Designing a minibinder against prefoldin subunit 4

A leucine ringed by acidic side chains marks this largely helical site on prefoldin subunit 4 from Torulaspora globosa. The binder, a 92-residue miniprotein, meets it with its second and third helices. All structures and outcomes here are computed, so each change in binding is a prediction rather than a measurement.

Target sequence: MELLPQGKKNNVNVTFEDQQQINKFSKLIMRKDNLEKELSQQRQEKDYLDDVSLELELVDEDELVPYKIGAIFVHLKQSEVVEQLERDAEIVDGVIESLEAQQTELDEDIRVLKSSLYGKFGDNINLER

Starting binder: SLAEELRGIARVMIRKAEELAREFPGRPAKIFRLFARVFKSIERSLEEVEEELERGEPGAEEKLEALQIKLVFFVDQFYRYREKARRKRAAQ

Predicted complex (target, then binder):
Amino acid sequence: MELLPQGKKNNVNVTFEDQQQINKFSKLIMRKDNLEKELSQQRQEKDYLDDVSLELELVDEDELVPYKIGAIFVHLKQSEVVEQLERDAEIVDGVIESLEAQQTELDEDIRVLKSSLYGKFGDNINLER
Amino acid sequence: SLAEELRGIARVMIRKAEELAREFPGRPAKIFRLFARVFKSIERSLEEVEEELERGEPGAEEKLEALQIKLVFFVDQFYRYREKARRKRAAQ
């Protein structure tokens, strides 16, 4: 992100406060990138939980199935493992919902700051990625 | 392309699973909804792999093959479970 040379005033006065707002915008973009990475990881975890839950649901509910706890496997009833996986999925869903809410708020903050910076500098700045 | 064909199959399977989820009560409905979620996940992964193939990213063809194997497996499991659910309902 930078001030553009073409189609702009070469003597545009950039104050300390202006630089702080530009730095703030860069930080918001960094937070957005990190948030997108976290969302991707959580969505992959949800997909994994759905895959395993489906495979497990196709087994009789009284059958003992291996379930990994740390480095060891323990044999539990299918129904008990399904319940644990459902609880795990609820936790992941909650995290995803929270991250999506943060993303919405962050996108609004970015939109507002971008509009303010373009309003001040016009075509002398490029905030598009 | 293979990715487009597999995505078409996944979308058909999503529709079928959702229809059966509305048709059956209780645990079968839950399981058909779970099938629908799994097929949706596969469809999204195929979309991503299709973009990777267009960019020539290394490993994209291996990912496509893995997704094909996964889709075929769950399609087979879907029809097996559907028959089990229908037989149980007919016996009631």

Each mutant is made from the best binder so far, the incumbent, and compared with it.

1. Q: What comes of isoleucine in place of Arg7, on the first helix, with lysine in place of Arg37, on the second? A: The prediction is about level, and the starting design stays. Position 7 makes no lasting target contact either way. Lys37 still rests on the target's Asp50, near the like-charged Lys46, but loses the salt bridge to Asp50.

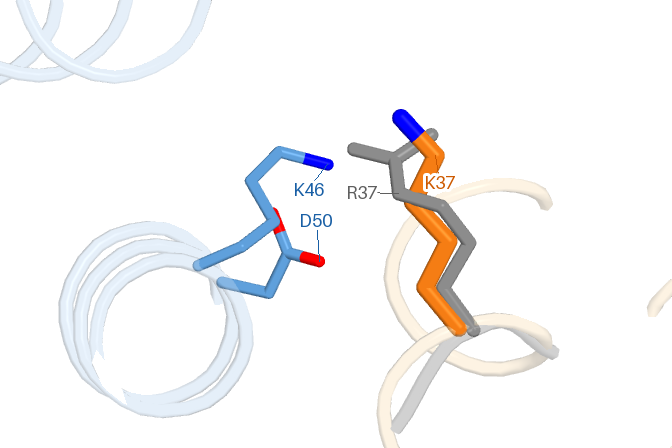
Lysine in place of Arg37 beside the target's Lys46 and Asp50, with the old side chain gray, the new one orange and target residues blue. These views use one predicted model apiece and draw its polar contacts as dashes; a bond that most other predictions lack is treated as absent in the text.

2. Q: How does the second helix take valine in place of Ile31 and arginine in place of Ser41? A: This mutant comes out ahead in the prediction and becomes the incumbent. Val31 keeps the contact with the target's Glu57. Where serine hydrogen-bonded to the target's Asp47, the longer, positive arginine forms salt bridges with Asp47 and Asp51. That plausibly helps, though neither substitution is tested alone.

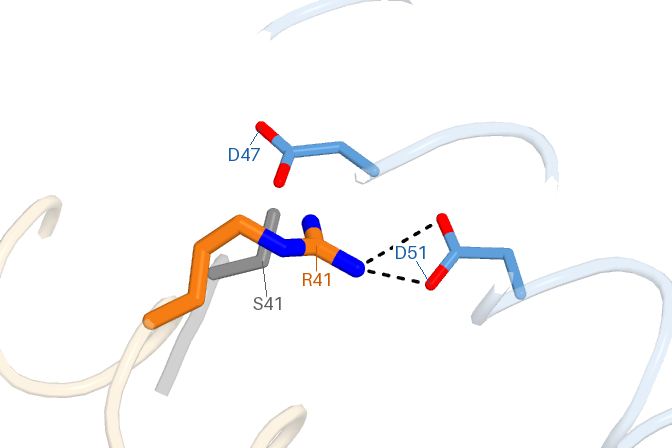
Arginine in place of Ser41, with the target's Asp47 and Asp51.

3. Q: What about histidine in place of Phe35, on the same helix? A: It comes out ahead in the prediction and is carried forward. Both rings lie against the target's Leu54. Elsewhere, the binder's Tyr81 gains contact with the target's Leu58 and its Lys84 hydrogen-bonds to the Val59 backbone, while its Lys70 loses a salt bridge to Asp51. The smaller ring may let the binder settle differently.

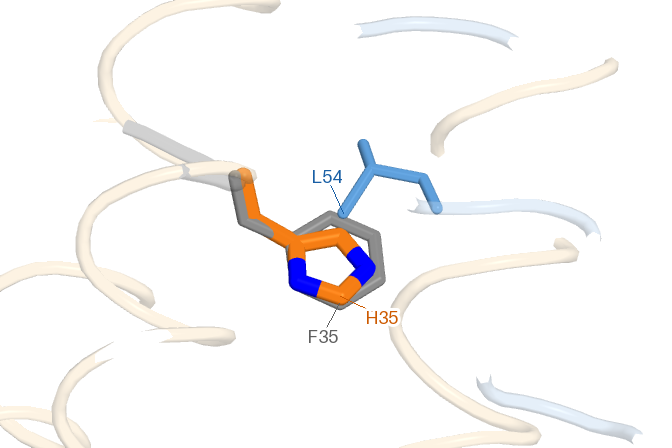
Histidine in place of Phe35, with the target's Leu54.

4. Q: On the third helix, what follows from tyrosine in place of Phe74 and proline in place of Lys88? A: The pair falls behind in the prediction and is dropped. Tyr74 keeps its contacts with the target's Asp51 and Leu54 and adds hydrogen bonds to Asp51 and Glu55. Pro88 forfeits the salt bridge to the target's Glu61 and may disturb the helix, making it the likelier, though unproven, cause.

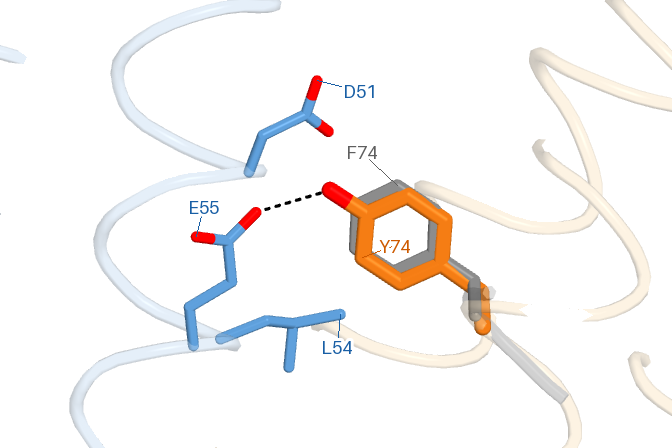
Tyrosine in place of Phe74, with the target's Asp51, Leu54 and Glu55.

5. Q: And methionine in place of Arg27, on the second helix, with tyrosine in place of Lys84, on the third? A: The mutant comes out far behind in the prediction, with no reliable placement on the target. In the incumbent, Arg27 forms salt bridges with the target's Glu57 and Glu86, while Lys84 touches Leu58 and hydrogen-bonds to the backbone of Glu57 and Val59. Removing both positive charges probably loosens this end of the interface.

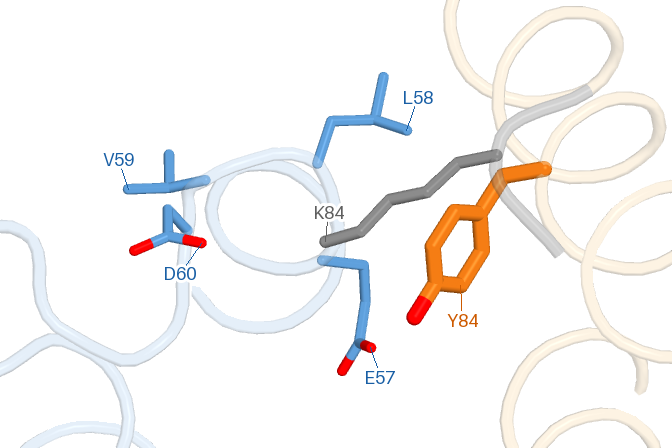
Tyrosine in place of Lys84, with the target's Glu57, Leu58, Val59 and Asp60.

6. Q: What happens with threonine in place of Val31 and tyrosine in place of Phe73? A: The prediction hardly moves, so the incumbent stays. Thr31 still meets the target's Glu57. Tyr73, on the third helix, still leans on the target's Glu55 and now hydrogen-bonds to it. Together, the added hydroxyls bring no evident gain.

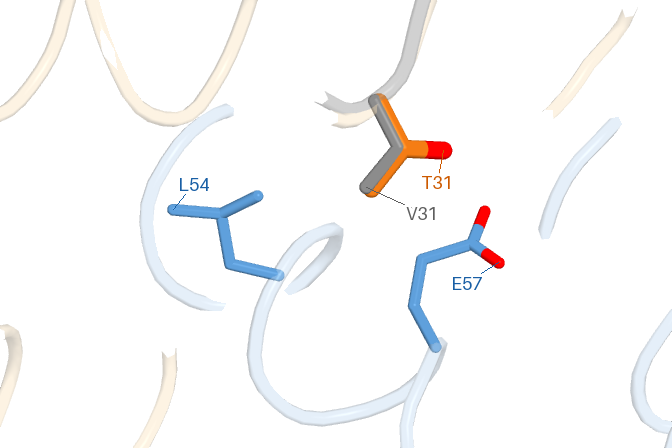
Threonine in place of Val31, with the target's Leu54 and Glu57.

7. Q: How does arginine in place of Phe74 fare? A: It draws level in the prediction and is not kept. Arginine gives up the ring's contact with the target's Leu54 and forms a salt bridge with Asp51. Meanwhile the binder's Arg41 takes over from Arg37 in pairing with Asp50. Gains and losses may cancel.

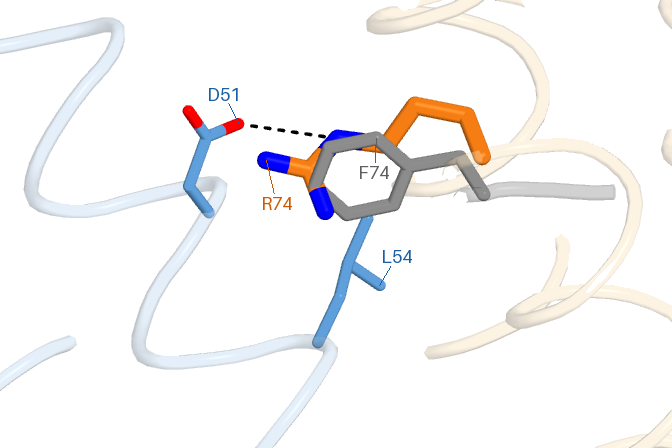
Arginine in place of Phe74, with the target's Asp51 and Leu54.

8. Q: What does tryptophan in place of Phe74 do? A: Predicted binding is about the same, and phenylalanine stays. The larger ring covers the same target residues, Asp51 and Leu54, suggesting there is room for bulk but little reward for it.

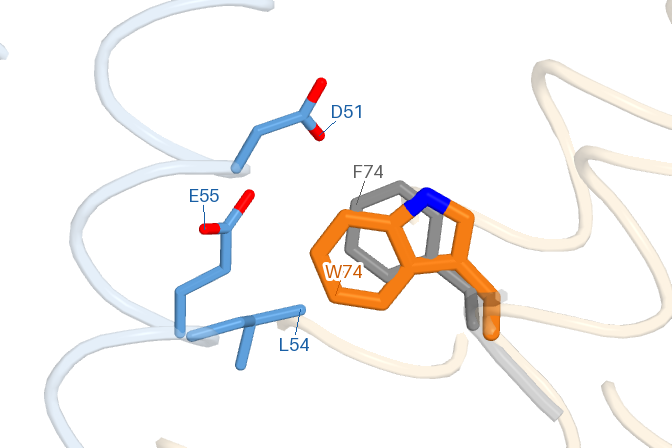
Tryptophan in place of Phe74, with the target's Asp51, Leu54 and Glu55.

9. Q: Farther along the third helix, what of lysine in place of Tyr81? A: This mutant lands far behind in the prediction. Tyrosine lies against the target's Glu57 and Leu58. Lysine gains a salt bridge and a backbone hydrogen bond with Glu57 but leaves Leu58, as does the binder's Arg80. Charge pairing apparently cannot replace the broad ring.

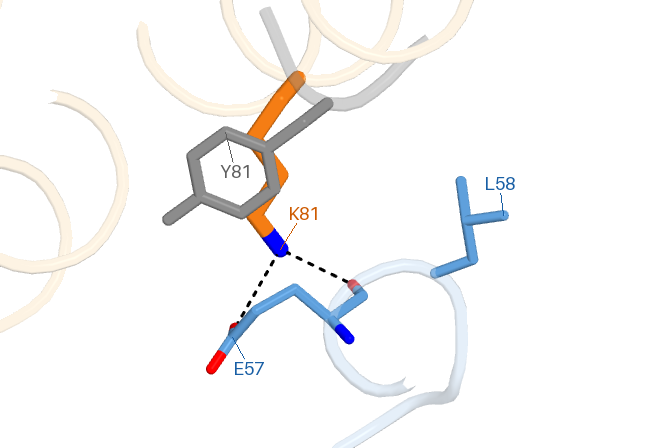
Lysine in place of Tyr81, with the target's Glu57 and Leu58.

10. Q: What does methionine in place of Arg27 do by itself? A: It comes out behind in the prediction. The uncharged side chain loses the salt bridges to the target's Glu57 and Glu86 and only grazes the latter. The setback is smaller than in mutant 5, implying that tyrosine at 84 adds to the damage there.

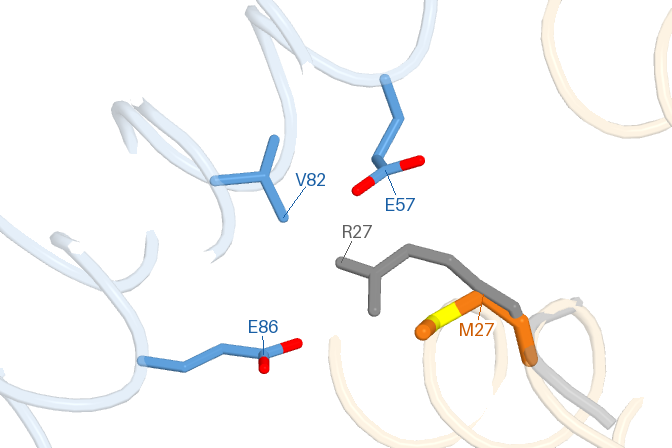
Methionine in place of Arg27, with the target's Glu57, Val82 and Glu86.

11. Q: And lysine in place of Arg37 by itself? A: The prediction is essentially unchanged, and arginine stays. Here lysine preserves the salt bridge to the target's Asp50, still near Lys46. Either positive side chain seems to serve.

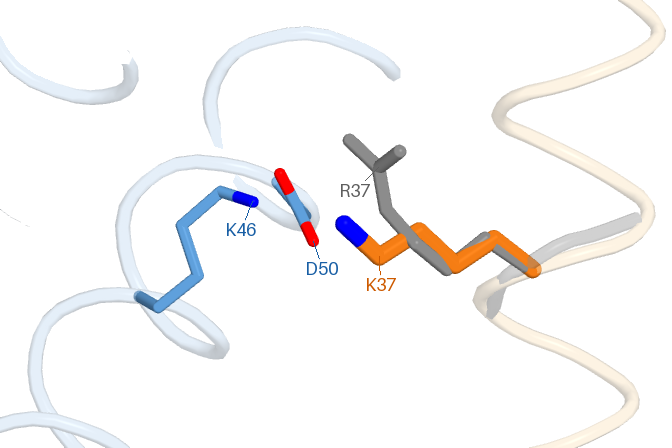
Lysine in place of Arg37, with the target's Lys46 and Asp50.

12. Q: What results from alanine in place of Leu34, on the second helix? A: The prediction puts it far behind. Leucine spans the target's Asp50 and Leu54, whereas alanine reaches only Leu54. The short side chain probably leaves a gap in the middle of the interface.

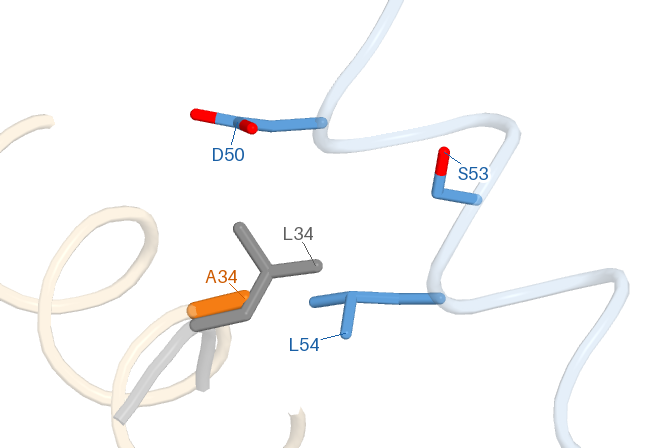
Alanine in place of Leu34, with the target's Asp50, Ser53 and Leu54.

13. Q: How about isoleucine in place of Phe74? A: It ties in the prediction, leaving the incumbent in place. Isoleucine keeps the target's Leu54 but lets go of Asp51, which pairs with the binder's Lys70. Position 74 evidently does not need a ring.

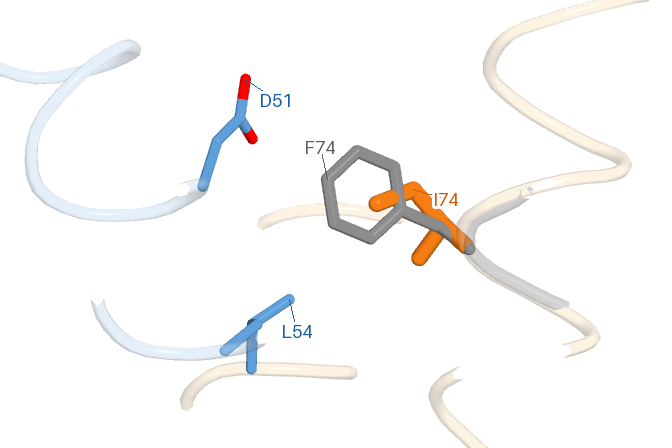
Isoleucine in place of Phe74, with the target's Asp51 and Leu54.

14. Q: What comes of tyrosine in place of Arg41? A: It comes out far behind in the prediction, and its position on the target is uncertain. A bulky neutral ring cannot reproduce arginine's salt bridges to the target's Asp47 and Asp51. Since the starting design is placed with a small neutral serine here, poor fit may matter alongside lost charge.

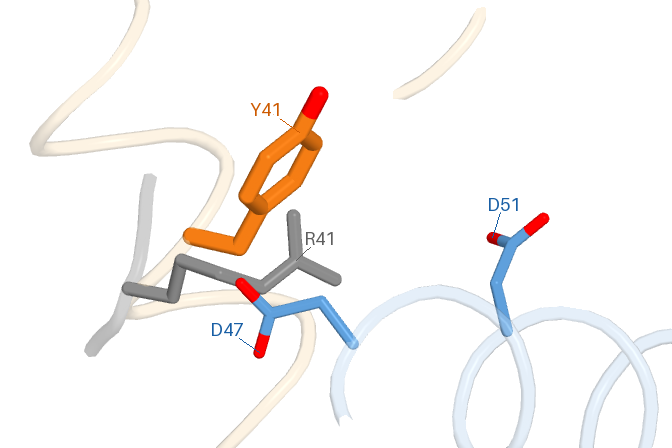
Tyrosine in place of Arg41, with the target's Asp47 and Asp51.

15. Q: Near the binder's C-terminus, what does arginine in place of Lys88 do? A: The two finish about even in the prediction, and lysine stays. Arginine keeps the salt bridge to Glu61 in the target's loop and adds one to Asp60. Such pairs may be worth little when water competes for them.

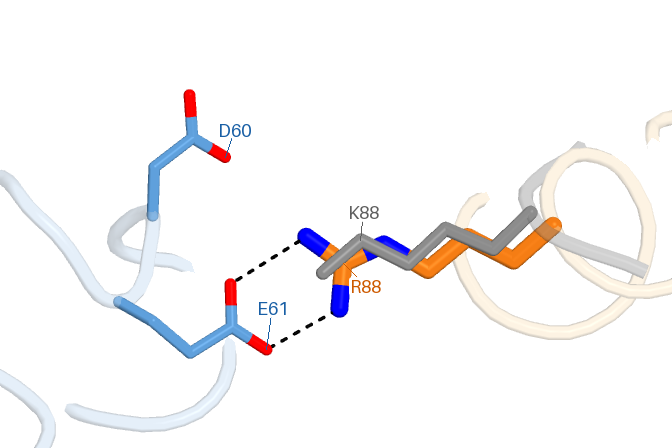
Arginine in place of Lys88, with the target's Asp60 and Glu61.

16. Q: How does isoleucine in place of Tyr81 compare? A: It trails in the prediction. Isoleucine still touches the target's Glu57 and Leu58, but the binder's Lys84 loses its hydrogen bond to the Val59 backbone. Nonpolar contact seems to do only part of the ring's job.

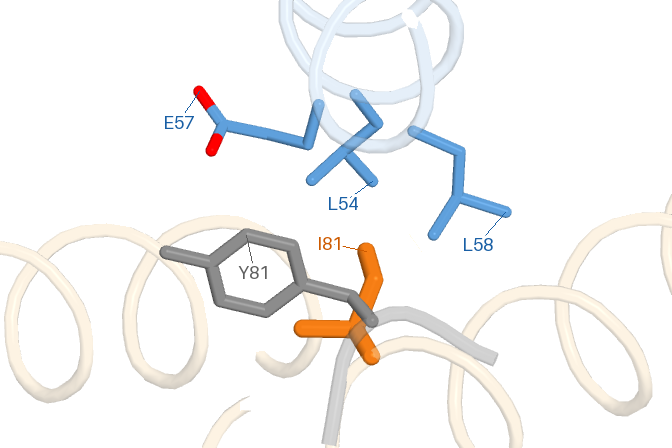
Isoleucine in place of Tyr81, with the target's Leu54, Glu57 and Leu58.

17. Q: What follows from tyrosine in place of both Lys30 and Leu34, on the second helix? A: The mutant falls far behind in the prediction. Tyr30 loses the salt bridge to the target's Glu86. Tyr34 keeps leucine's contacts, adds the target's Ser53 and hydrogen-bonds to Asp50, which switches partner from the binder's Arg37 to Arg41. Lost charge, crowding or both could be responsible.

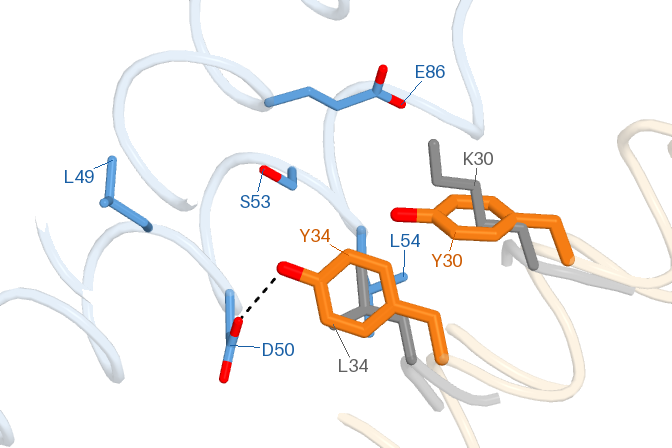
Tyrosine in place of Lys30 and Leu34, with the target's Asp50, Ser53, Leu54 and Glu86.

18. Q: What about methionine in place of Tyr81 with isoleucine in place of Lys84? A: Far behind is where the prediction leaves this pair. Met81 touches the target's Glu57 but not Leu58. Ile84 makes no lasting contact, having no side-chain donor for the backbone of the target's Glu57 and Val59. Either loss could matter.

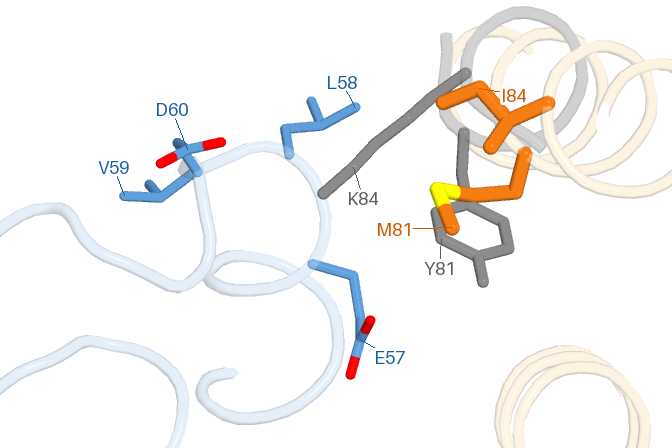
Methionine in place of Tyr81 and isoleucine in place of Lys84, with the target's Glu57, Leu58, Val59 and Asp60.

19. Q: In the middle of the third helix, what does isoleucine in place of Gln77 do? A: It comes out ahead in the prediction and becomes the incumbent. Glutamine only brushes the target's Leu54, Glu55 and Leu58, while isoleucine sits firmly against them, although the binder's Tyr81 loses contact with Leu58. A branched nonpolar side chain probably suits the leucines better than an amide does.

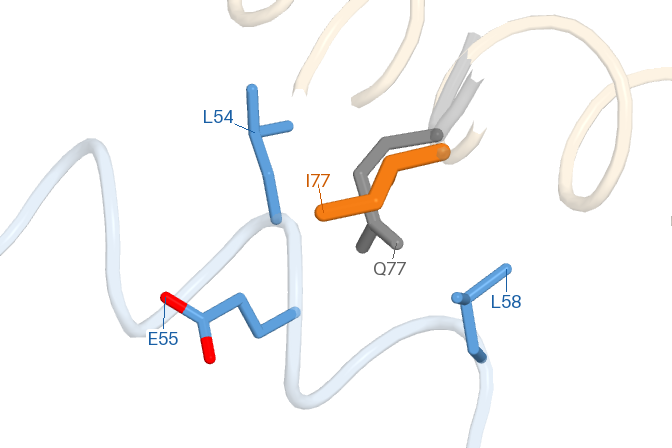
Isoleucine in place of Gln77, with the target's Leu54, Glu55 and Leu58.

Mutant 19 is the best overall, carrying Val31, His35, Arg41 and Ile77. It comes out far ahead of the starting design in the prediction, with a confidently modelled interface.

Final binder: SLAEELRGIARVMIRKAEELAREFPGRPAKVFRLHARVFKRIERSLEEVEEELERGEPGAEEKLEALQIKLVFFVDIFYRYREKARRKRAAQ

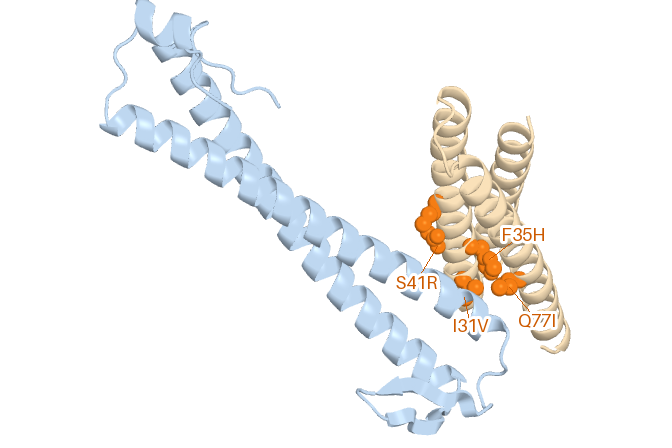
The final complex, with the target pale blue, the binder pale orange and side chains that differ from the start as orange spheres.

The predictions favor a binder that covers the target's Leu54 and Leu58 and meets the surrounding acids with positive charge. The center prefers leucine at binder position 34, histidine over phenylalanine at 35, isoleucine at 77 and the tyrosine ring at 81. Around it, the predictions favor arginine at 41 for the target's Asp47 and Asp51, and at 27 for Glu57 and Glu86. Lysines at 30, 84 and 88, facing the target's Glu86, loop backbone and Glu61 respectively, look worth keeping, though they are removed only in paired substitutions. Position 37 accepts either arginine or lysine, and 74 tolerates aromatic, aliphatic or positive side chains. The changes to avoid are shrinking Leu34, replacing the ring at 81, and putting methionine at 27 or tyrosine at 41. An extra hydrogen bond or salt bridge does not by itself ensure better predicted binding.